The target, C-type lectin 37Db isoform X2 from Bactrocera (possibly one domain of it): MQLANLFLLIFVIQIYNLEADDPEYETSSFNRDGIVFSVGEMNWFAAYGFCTQLGMKLLTLQSSVDNEVFKKIAEHYKLQEKYYWLAANRLEDDVTFRWGLRGPPLSFGNWILGQPDNTEEVERCVRAEENHEWDDEDCFTKHFVICHY

The starting design, a minibinder of 71 residues: MRRLEPGADLKVAIPRDEDGELYVLLVPADTPEEELPPGAFVFEADLLSPKAKAFLREQAKKGNFRLAPAQ

The two are predicted to dock like this:
Amino acid sequence: MQLANLFLLIFVIQIYNLEADDPEYETSSFNRDGIVFSVGEMNWFAAYGFCTQLGMKLLTLQSSVDNEVFKKIAEHYKLQEKYYWLAANRLEDDVTFRWGLRGPPLSFGNWILGQPDNTEEVERCVRAEENHEWDDEDCFTKHFVICHY
Amino acid sequence: MRRLEPGADLKVAIPRDEDGELYVLLVPADTPEEELPPGAFVFEADLLSPKAKAFLREQAKKGNFRLAPAQ
């Protein structure tokens, strides 16, 4: 049924009061209503498609401000024990990490020390780990999905 | 929908199954949109490096995701 796409394993969160104690929120990419956390985990391709079908972006952290604001949001929603996908990938050329499809090269990275290392030449996607640092990873691994505007 | 033959160029579709779950479907790069499950998001062939495509084929052989349905 077409309405099944609205069963919506998503939970859309209205603007919440984190901004009251976080002046960087207003200058970040998260200053607009609408952040979605998936209920289940999925591979990177599915994650990207999921956010795109909602008219949103798979998690994109273009600056240190975005990164710090997102960490506070993630900690508020108790995501510190979860791995989750970022839109960063090198699928197009195996070398250059870019945000999403045909997006700009990364200008900021919060990499785990020594990453990315492309272990066994199969790690083309980027995940965040429990301390919100980034690691390259096999795009078929299943992780949580975070979409935003 | 045509089978993805060995050596053929490919693209990735992300359709939903009967339960609404997203899955990965490898199809020939020239598969028309009308032959894909309705509403599937598509990663066109030029968005994937040759090495990425080779990896996708290897994963399909291991049964880690669906190929174009035989049904």

The site centres on a helical stretch of the target bearing Trp44, Phe45, Tyr48, Phe50 and Gln53. Nearby target loops add nonpolar Leu91, Leu101 and Phe140, along with charged Asp94, Arg102 and Asp138. The binder meets this surface with two strands, a helix and several loops. Every structure and outcome here is computed rather than measured. Each design is compared with the baseline, the best design so far.

Problem. What happens when R16H puts histidine in a binder loop?

Solution. The design is inferior by the score. Binder Arg16 hydrogen-bonds to target Gln53, whereas the variant cannot be placed confidently on the target. Histidine may be too short to make the same bond.

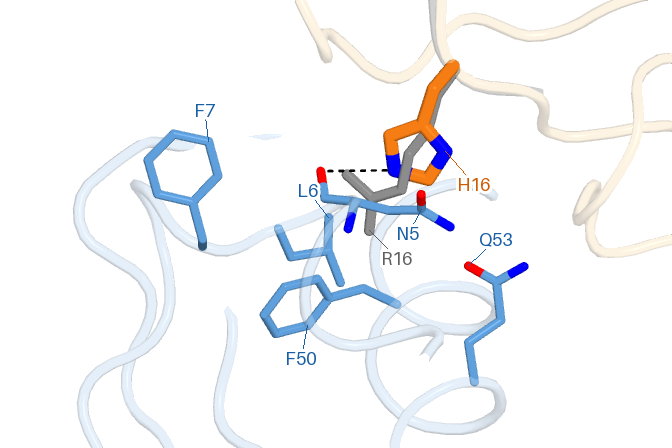
R16H near target Phe50 and Gln53, with the old side chain gray, the new one orange and target residues blue. Only one of the repeated predictions is pictured each time, with dashes for its possible hydrogen bonds; some don't hold up in repeat predictions, and the text doesn't count them.

Problem. How do the loop mutations L22A and P38D fare together?

Solution. Their predicted effect is negative. Binder Leu22 rests against target Ala46 and Phe50, while binder Pro38 has no steady partner. The variant has no reliable pose. Alanine may give up useful nonpolar surface, or losing proline may loosen the loop; the pair does not separate these possibilities.

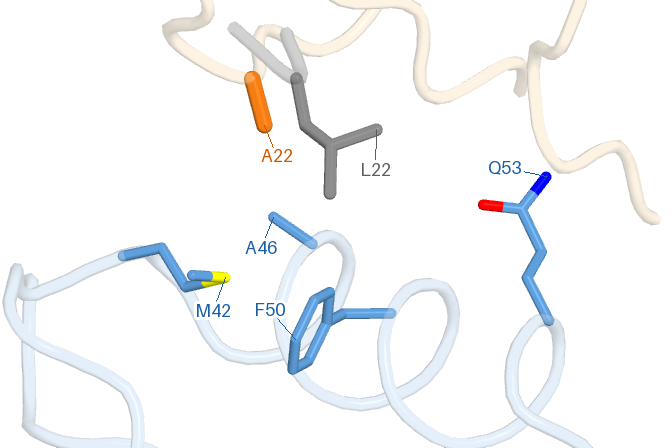
L22A beside target Met42, Ala46, Phe50 and Gln53.

Problem. What does F41V do in the binder's third strand?

Solution. It is predicted to be advantageous and joins the baseline. Binder Phe41 touches target Tyr48, Gly49, Thr52 and Leu101. Valine keeps only Gly49 and Thr52, but elsewhere binder Ala52 now meets target Arg124. A compact side chain suited to strands may let the whole binder settle better against the target.

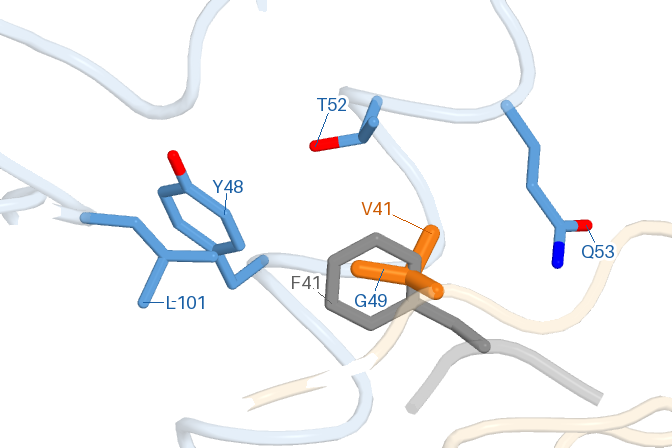
F41V among target Tyr48, Gly49, Thr52, Gln53 and Leu101.

Problem. Along the same strand, what comes of F43D?

Solution. The mutation is predicted to be very damaging. Binder Phe43 sits among target Trp44, Phe45, Tyr48 and Leu101, and with aspartate no convincing complex emerges. Burying a charge in this largely aromatic patch would probably strip away its water with little compensation.

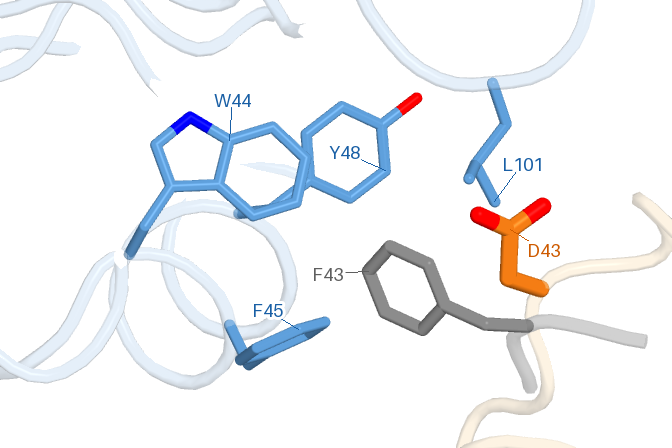
F43D laid onto the earlier pose, with target Trp44, Phe45, Tyr48 and Leu101.

Problem. Suppose L48Y brings an aromatic ring to a binder loop. What follows?

Solution. By the score, the design is far inferior. Binder Leu48 lies against target Leu91, a simple pairing of aliphatic side chains. Tyrosine may be too bulky or polar for that space, although the variant's placement is too uncertain to tell.

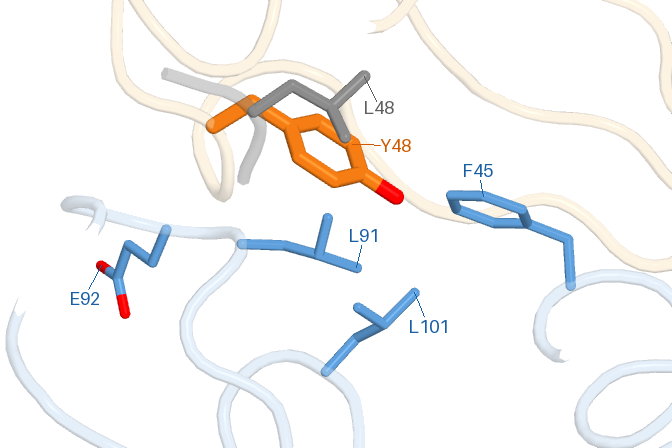
L48Y near target Phe45, Leu91, Glu92 and Leu101.

Problem. How does the binder's helix respond to A52W?

Solution. The predicted effect is strongly negative. Binder Ala52 touches target Arg124 despite having only a methyl side chain, which suggests that the surfaces are close. Tryptophan yields no dependable pose, plausibly because its large rings hold them apart.

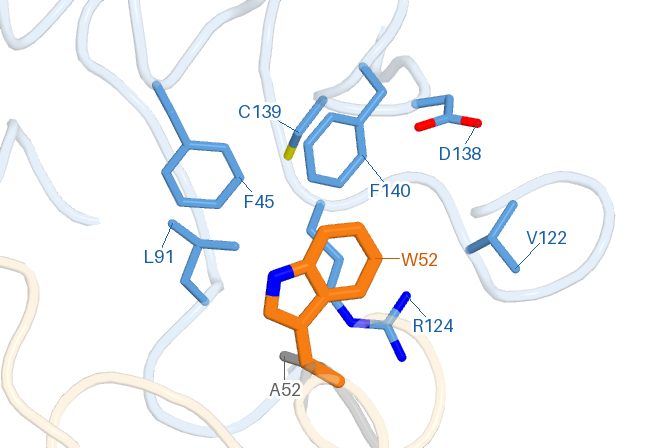
A52W with target Phe45, Leu91, Arg124 and Phe140.

Problem. What if E44F exchanges a loop glutamate for phenylalanine?

Solution. This is predicted to be very harmful. Binder Glu44 only grazes target Arg102, yet the variant has no trustworthy placement. So slight a contact does not explain so large a loss.

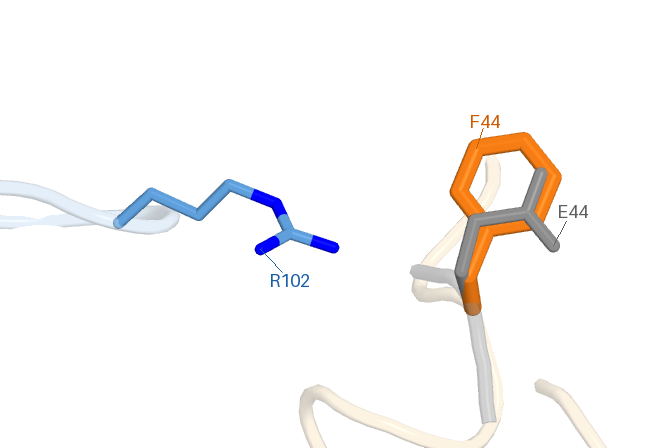
E44F beside target Arg102.

Problem. Back in the third strand, how does F43N fare?

Solution. It is far inferior by the score. Binder Phe43 fills the patch formed by target Trp44, Phe45, Tyr48 and Leu101, and asparagine leaves the complex unresolved. Since this neutral residue fares badly just as aspartate does, the likely common cause is the loss of nonpolar bulk.

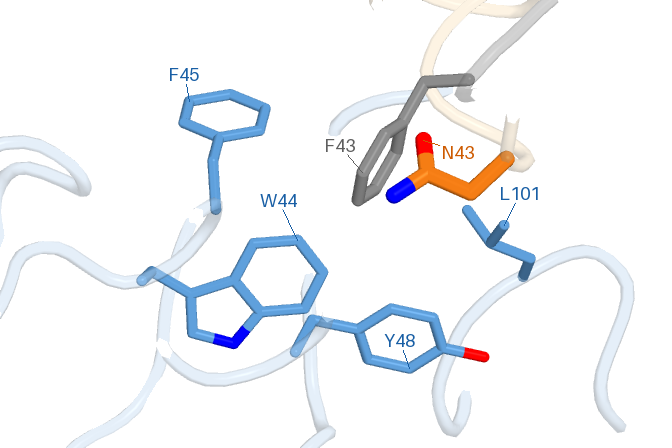
F43N laid onto the earlier pose, with target Trp44, Phe45, Tyr48 and Leu101.

Problem. What results from pairing S49R in a loop with F55Q in the helix?

Solution. Together they are predicted to be highly damaging. Binder Ser49 forms backbone-to-backbone hydrogen bonds with target Leu91 and Glu92, touches Asp93 and hydrogen-bonds to Asp94. Binder Phe55 lies against target Val122, Asp138 and Phe140. Arginine might seem suited to an acidic loop, but the variant finds no clear pose, and either mutation could be responsible.

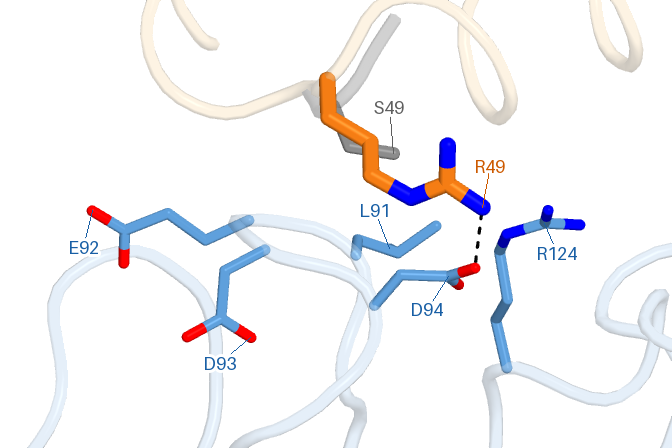
S49R near target Leu91, Glu92, Asp93, Asp94 and Arg124.

Problem. What happens when F43D is accompanied by F65P?

Solution. The predicted effect is strongly negative. Binder Phe43 is removed from the patch around target Phe45, and binder Phe65, in a loop, from its contact with target Phe140. The resulting arrangement is uncertain. F43D alone already produces a large loss, so we learn little about the proline.

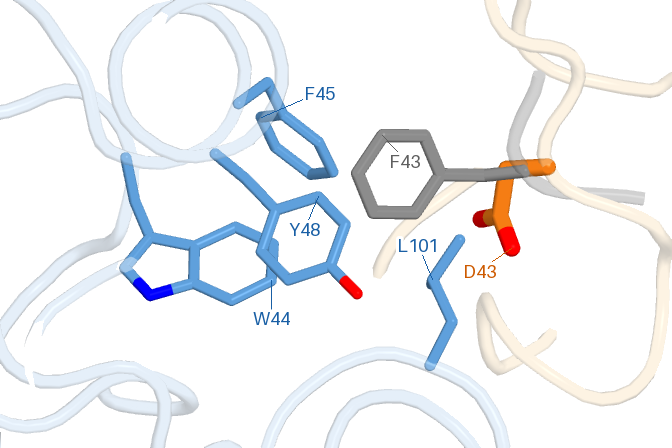
F43D overlaid on the earlier pose, beside target Trp44, Phe45, Tyr48 and Leu101.

Problem. How do V24L and S49D, both in loops, compare with the baseline?

Solution. The design is inferior by the score. Binder Leu24 touches target Phe45 as valine does. Binder Asp49 keeps the backbone bonds to target Leu91 and Glu92, but replaces the hydrogen bond to target Asp94 with a close approach of like charges. Binder Leu48 and Lys51 also lose their contacts with target Leu91 and Asp94, respectively. Repulsion is a plausible cause, though V24L may contribute.

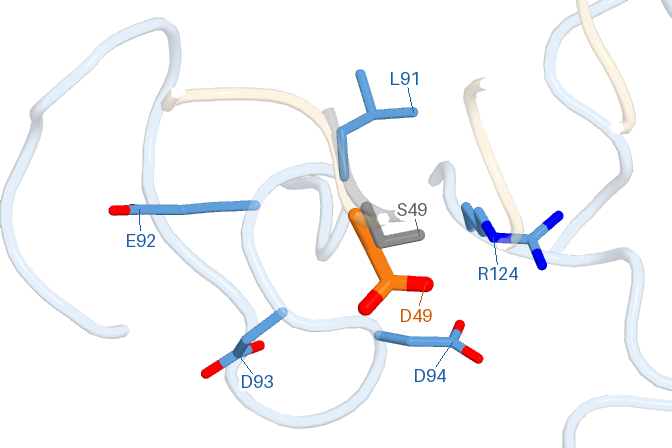
S49D with target Leu91, Glu92, Asp93 and Asp94.

Problem. F55Y adds a hydroxyl to a ring on the binder's helix. What is the result?

Solution. The design is far superior by the score and becomes the baseline. Binder Tyr55 preserves the ring's contacts with target Val122, Asp138 and Phe140 while adding a hydrogen bond to Asp138. The gain probably comes from satisfying a polar group at the edge of a nonpolar patch without sacrificing packing.

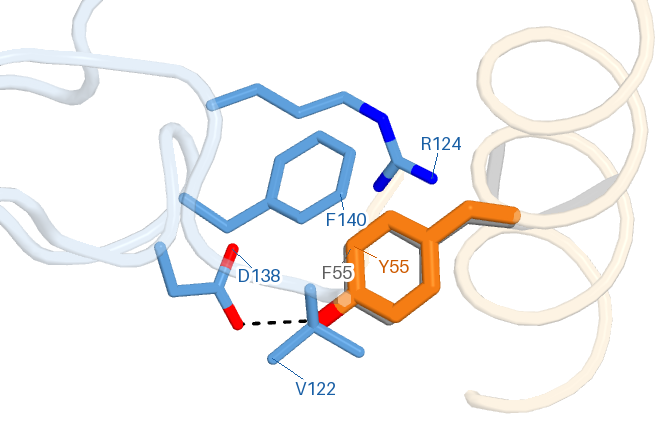
F55Y among target Val122, Arg124, Asp138 and Phe140.

Problem. What does E44D do, keeping the charge on a shorter side chain?

Solution. It is predicted to be harmful. Binder Glu44 brushes target Arg102, whereas aspartate makes no lasting contact. With phenylalanine also unfavorable here, glutamate may offer a useful combination of charge and reach, or may support the loop's shape.

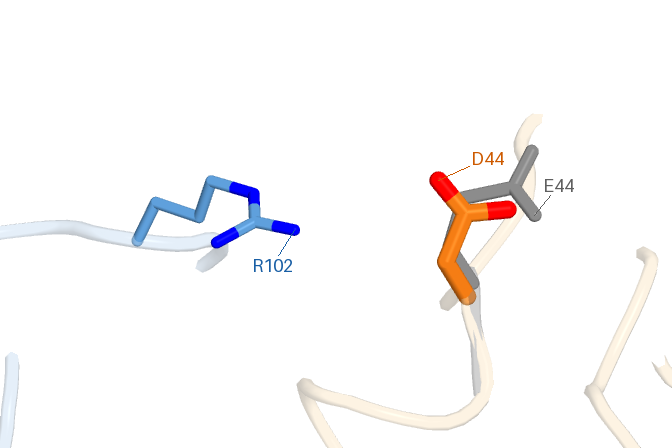
E44D beside target Arg102.

Problem. What is the effect of S49V on its own?

Solution. The predicted effect is strongly negative. Binder Ser49 bonds to the backbone of target Leu91 and Glu92 and also to Asp94; with valine, the binder's position is in doubt. Valine lacks the hydroxyl, and its branching may crowd the closely paired backbones.

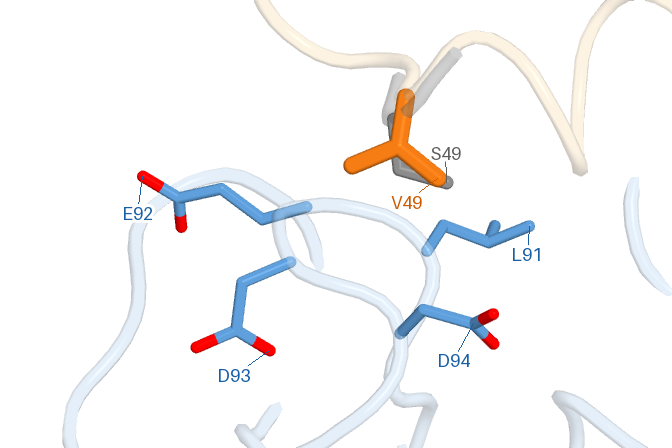
S49V near target Leu91, Glu92, Asp93 and Asp94.

Problem. How does the design fare with L48F in a loop and L56Y in the helix?

Solution. The pair is predicted to be damaging. Binder Phe48 keeps target Leu91 and adds Phe45, while binder Tyr56 keeps target Phe45 and Phe140 and adds Leu91. However, binder Lys51 loses target Asp94. The larger rings may disturb the neighboring fit, so extra contacts need not mean a better design.

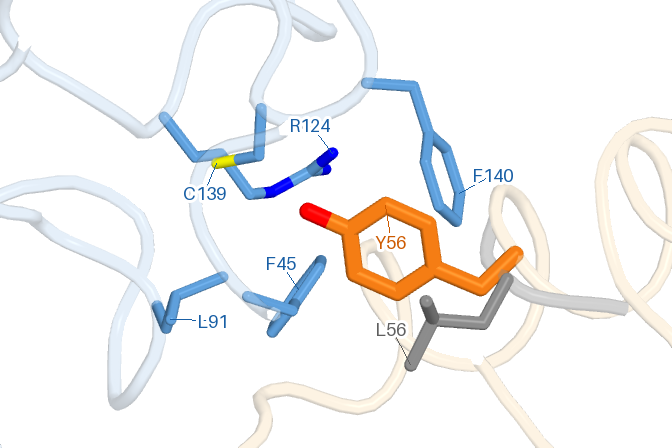
L56Y with target Phe45, Leu91, Arg124 and Phe140.

Problem. What follows from V42L in the third strand with A52I in the helix?

Solution. By the score, this design is far inferior. Binder position 42 loses its faint contact with target Leu101, and binder position 52 trades target Arg124 for Leu91. The pose shifts. New contacts appear, including binder Leu22 with target Met42, but binder Arg16 and Gly39 lose their hydrogen bonds to target Gln53, and binder Val41 leaves target Thr52. Crowding at position 52 would agree with A52W, although V42L cannot be excluded.

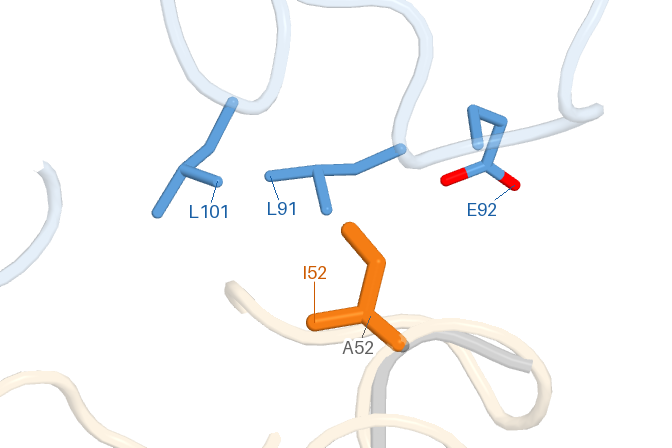
A52I with the old binder laid onto the new pose, near target Leu91, Glu92 and Leu101.

Problem. What happens when E21R in a loop is combined with F43I?

Solution. The combination is predicted to be helpful, and both mutations enter the baseline. Binder Glu21 has no steady partner, whereas arginine forms a salt bridge with target Asp22 and lies against Glu24 and Tyr25. Binder Ile43 gives up target Trp44 but retains Phe45, Tyr48 and Leu101. Binder Ile14 also gains target Gly49, and binder Val41 gains target Gln53. The positive charge plausibly suits this acidic loop while isoleucine keeps the nonpolar patch covered, but neither mutation can be credited alone.

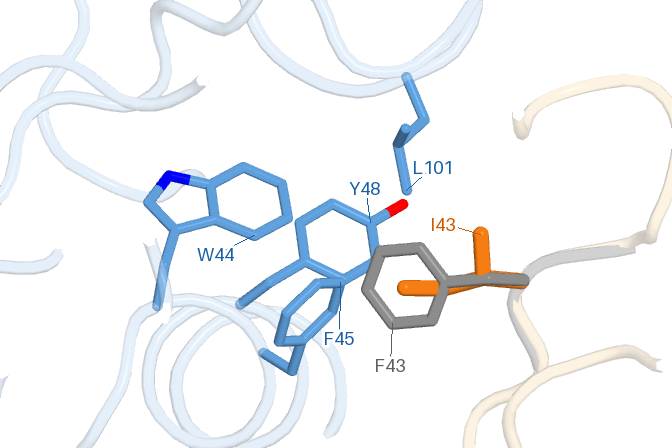
F43I with the old binder laid onto the new pose, among target Trp44, Phe45, Tyr48 and Leu101.

Problem. How do the loop mutations R21M and D46Q affect the design?

Solution. They are predicted to be very harmful. Binder Met21 touches target Leu8 in place of arginine's salt bridge to target Asp22. Binder Asp46 has a salt bridge to target Arg102, whereas glutamine only skims that residue and target Glu92. Packing is also lost between binder Tyr55 and target Asp138, and between binder Phe65 and target Phe45. Removing the charge pairs probably matters, in unknown proportions.

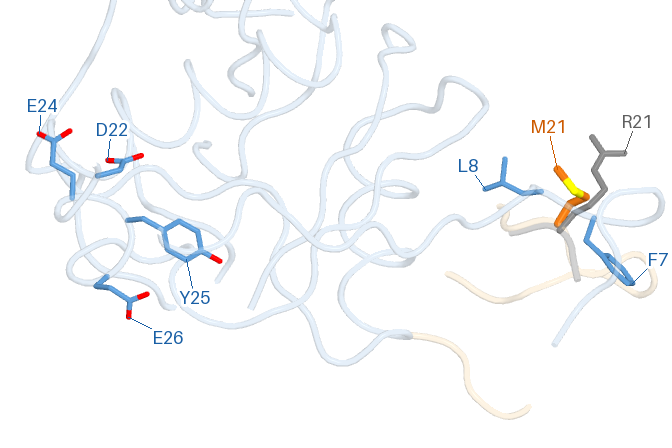
R21M with target Leu8, Asp22, Glu24 and Tyr25.

Problem. What does K62I do in the binder's helix?

Solution. Its predicted effect is strongly negative. Neither lysine nor isoleucine makes steady contact with the target here, so the contacts offer no explanation. An effect on the binder's own fold is possible.

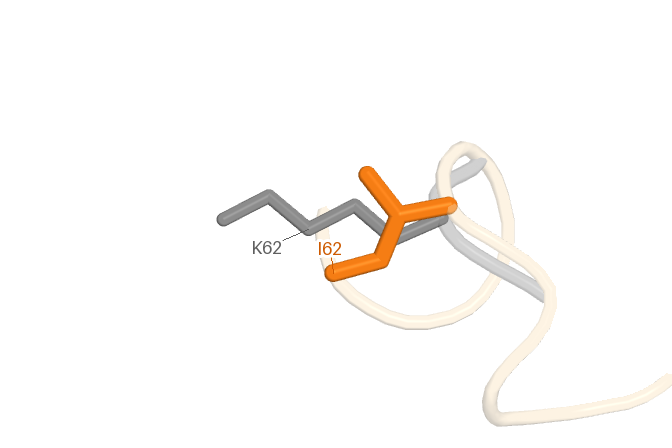
K62I with the old binder laid onto the new pose and no target residue close enough to draw.

The best design overall carries E21R, F41V, F43I and F55Y. It is far superior to the start by the score, and its interface is predicted with confidence.

Its sequence: MRRLEPGADLKVAIPRDEDGRLYVLLVPADTPEEELPPGAVVIEADLLSPKAKAYLREQAKKGNFRLAPAQ

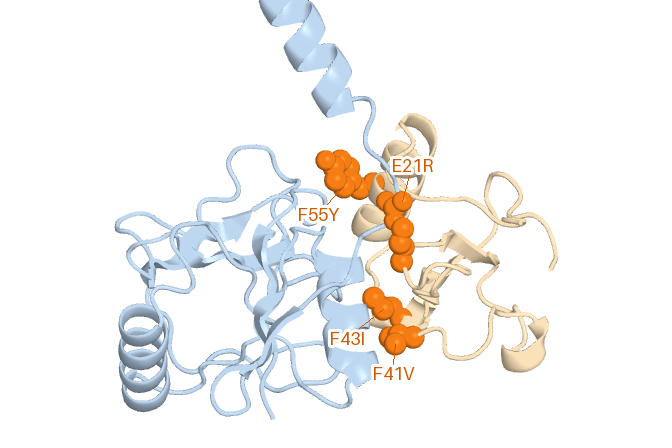
The whole final complex, with the target pale blue, the binder pale orange and side chains that differ from the start as orange spheres.

What, then, does this target want from a binder? At the centre, the predictions favor nonpolar side chains of fitting size: valine at binder position 41 against the target helix, and isoleucine or phenylalanine at 43 against target Phe45, Tyr48 and Leu101. They also favor keeping the binder's leucines at 48 and 56 and its small alanine at 52.

Around that centre, they favor matched polar partners. Binder Tyr55 bonds to target Asp138, binder Ser49 fits the target loop from Leu91 to Asp94, and binder Arg16 reaches target Gln53. Salt bridges from binder Arg21 to target Asp22 and from binder Asp46 to target Arg102 also appear useful, though that evidence comes from paired mutations.

In the binder, the predictions argue against small polar residues at 43, extra bulk at 48 or 52, and an acidic or branched residue at 49. They also favor retaining binder Glu44 and Lys62, even though these make little or no contact with the target.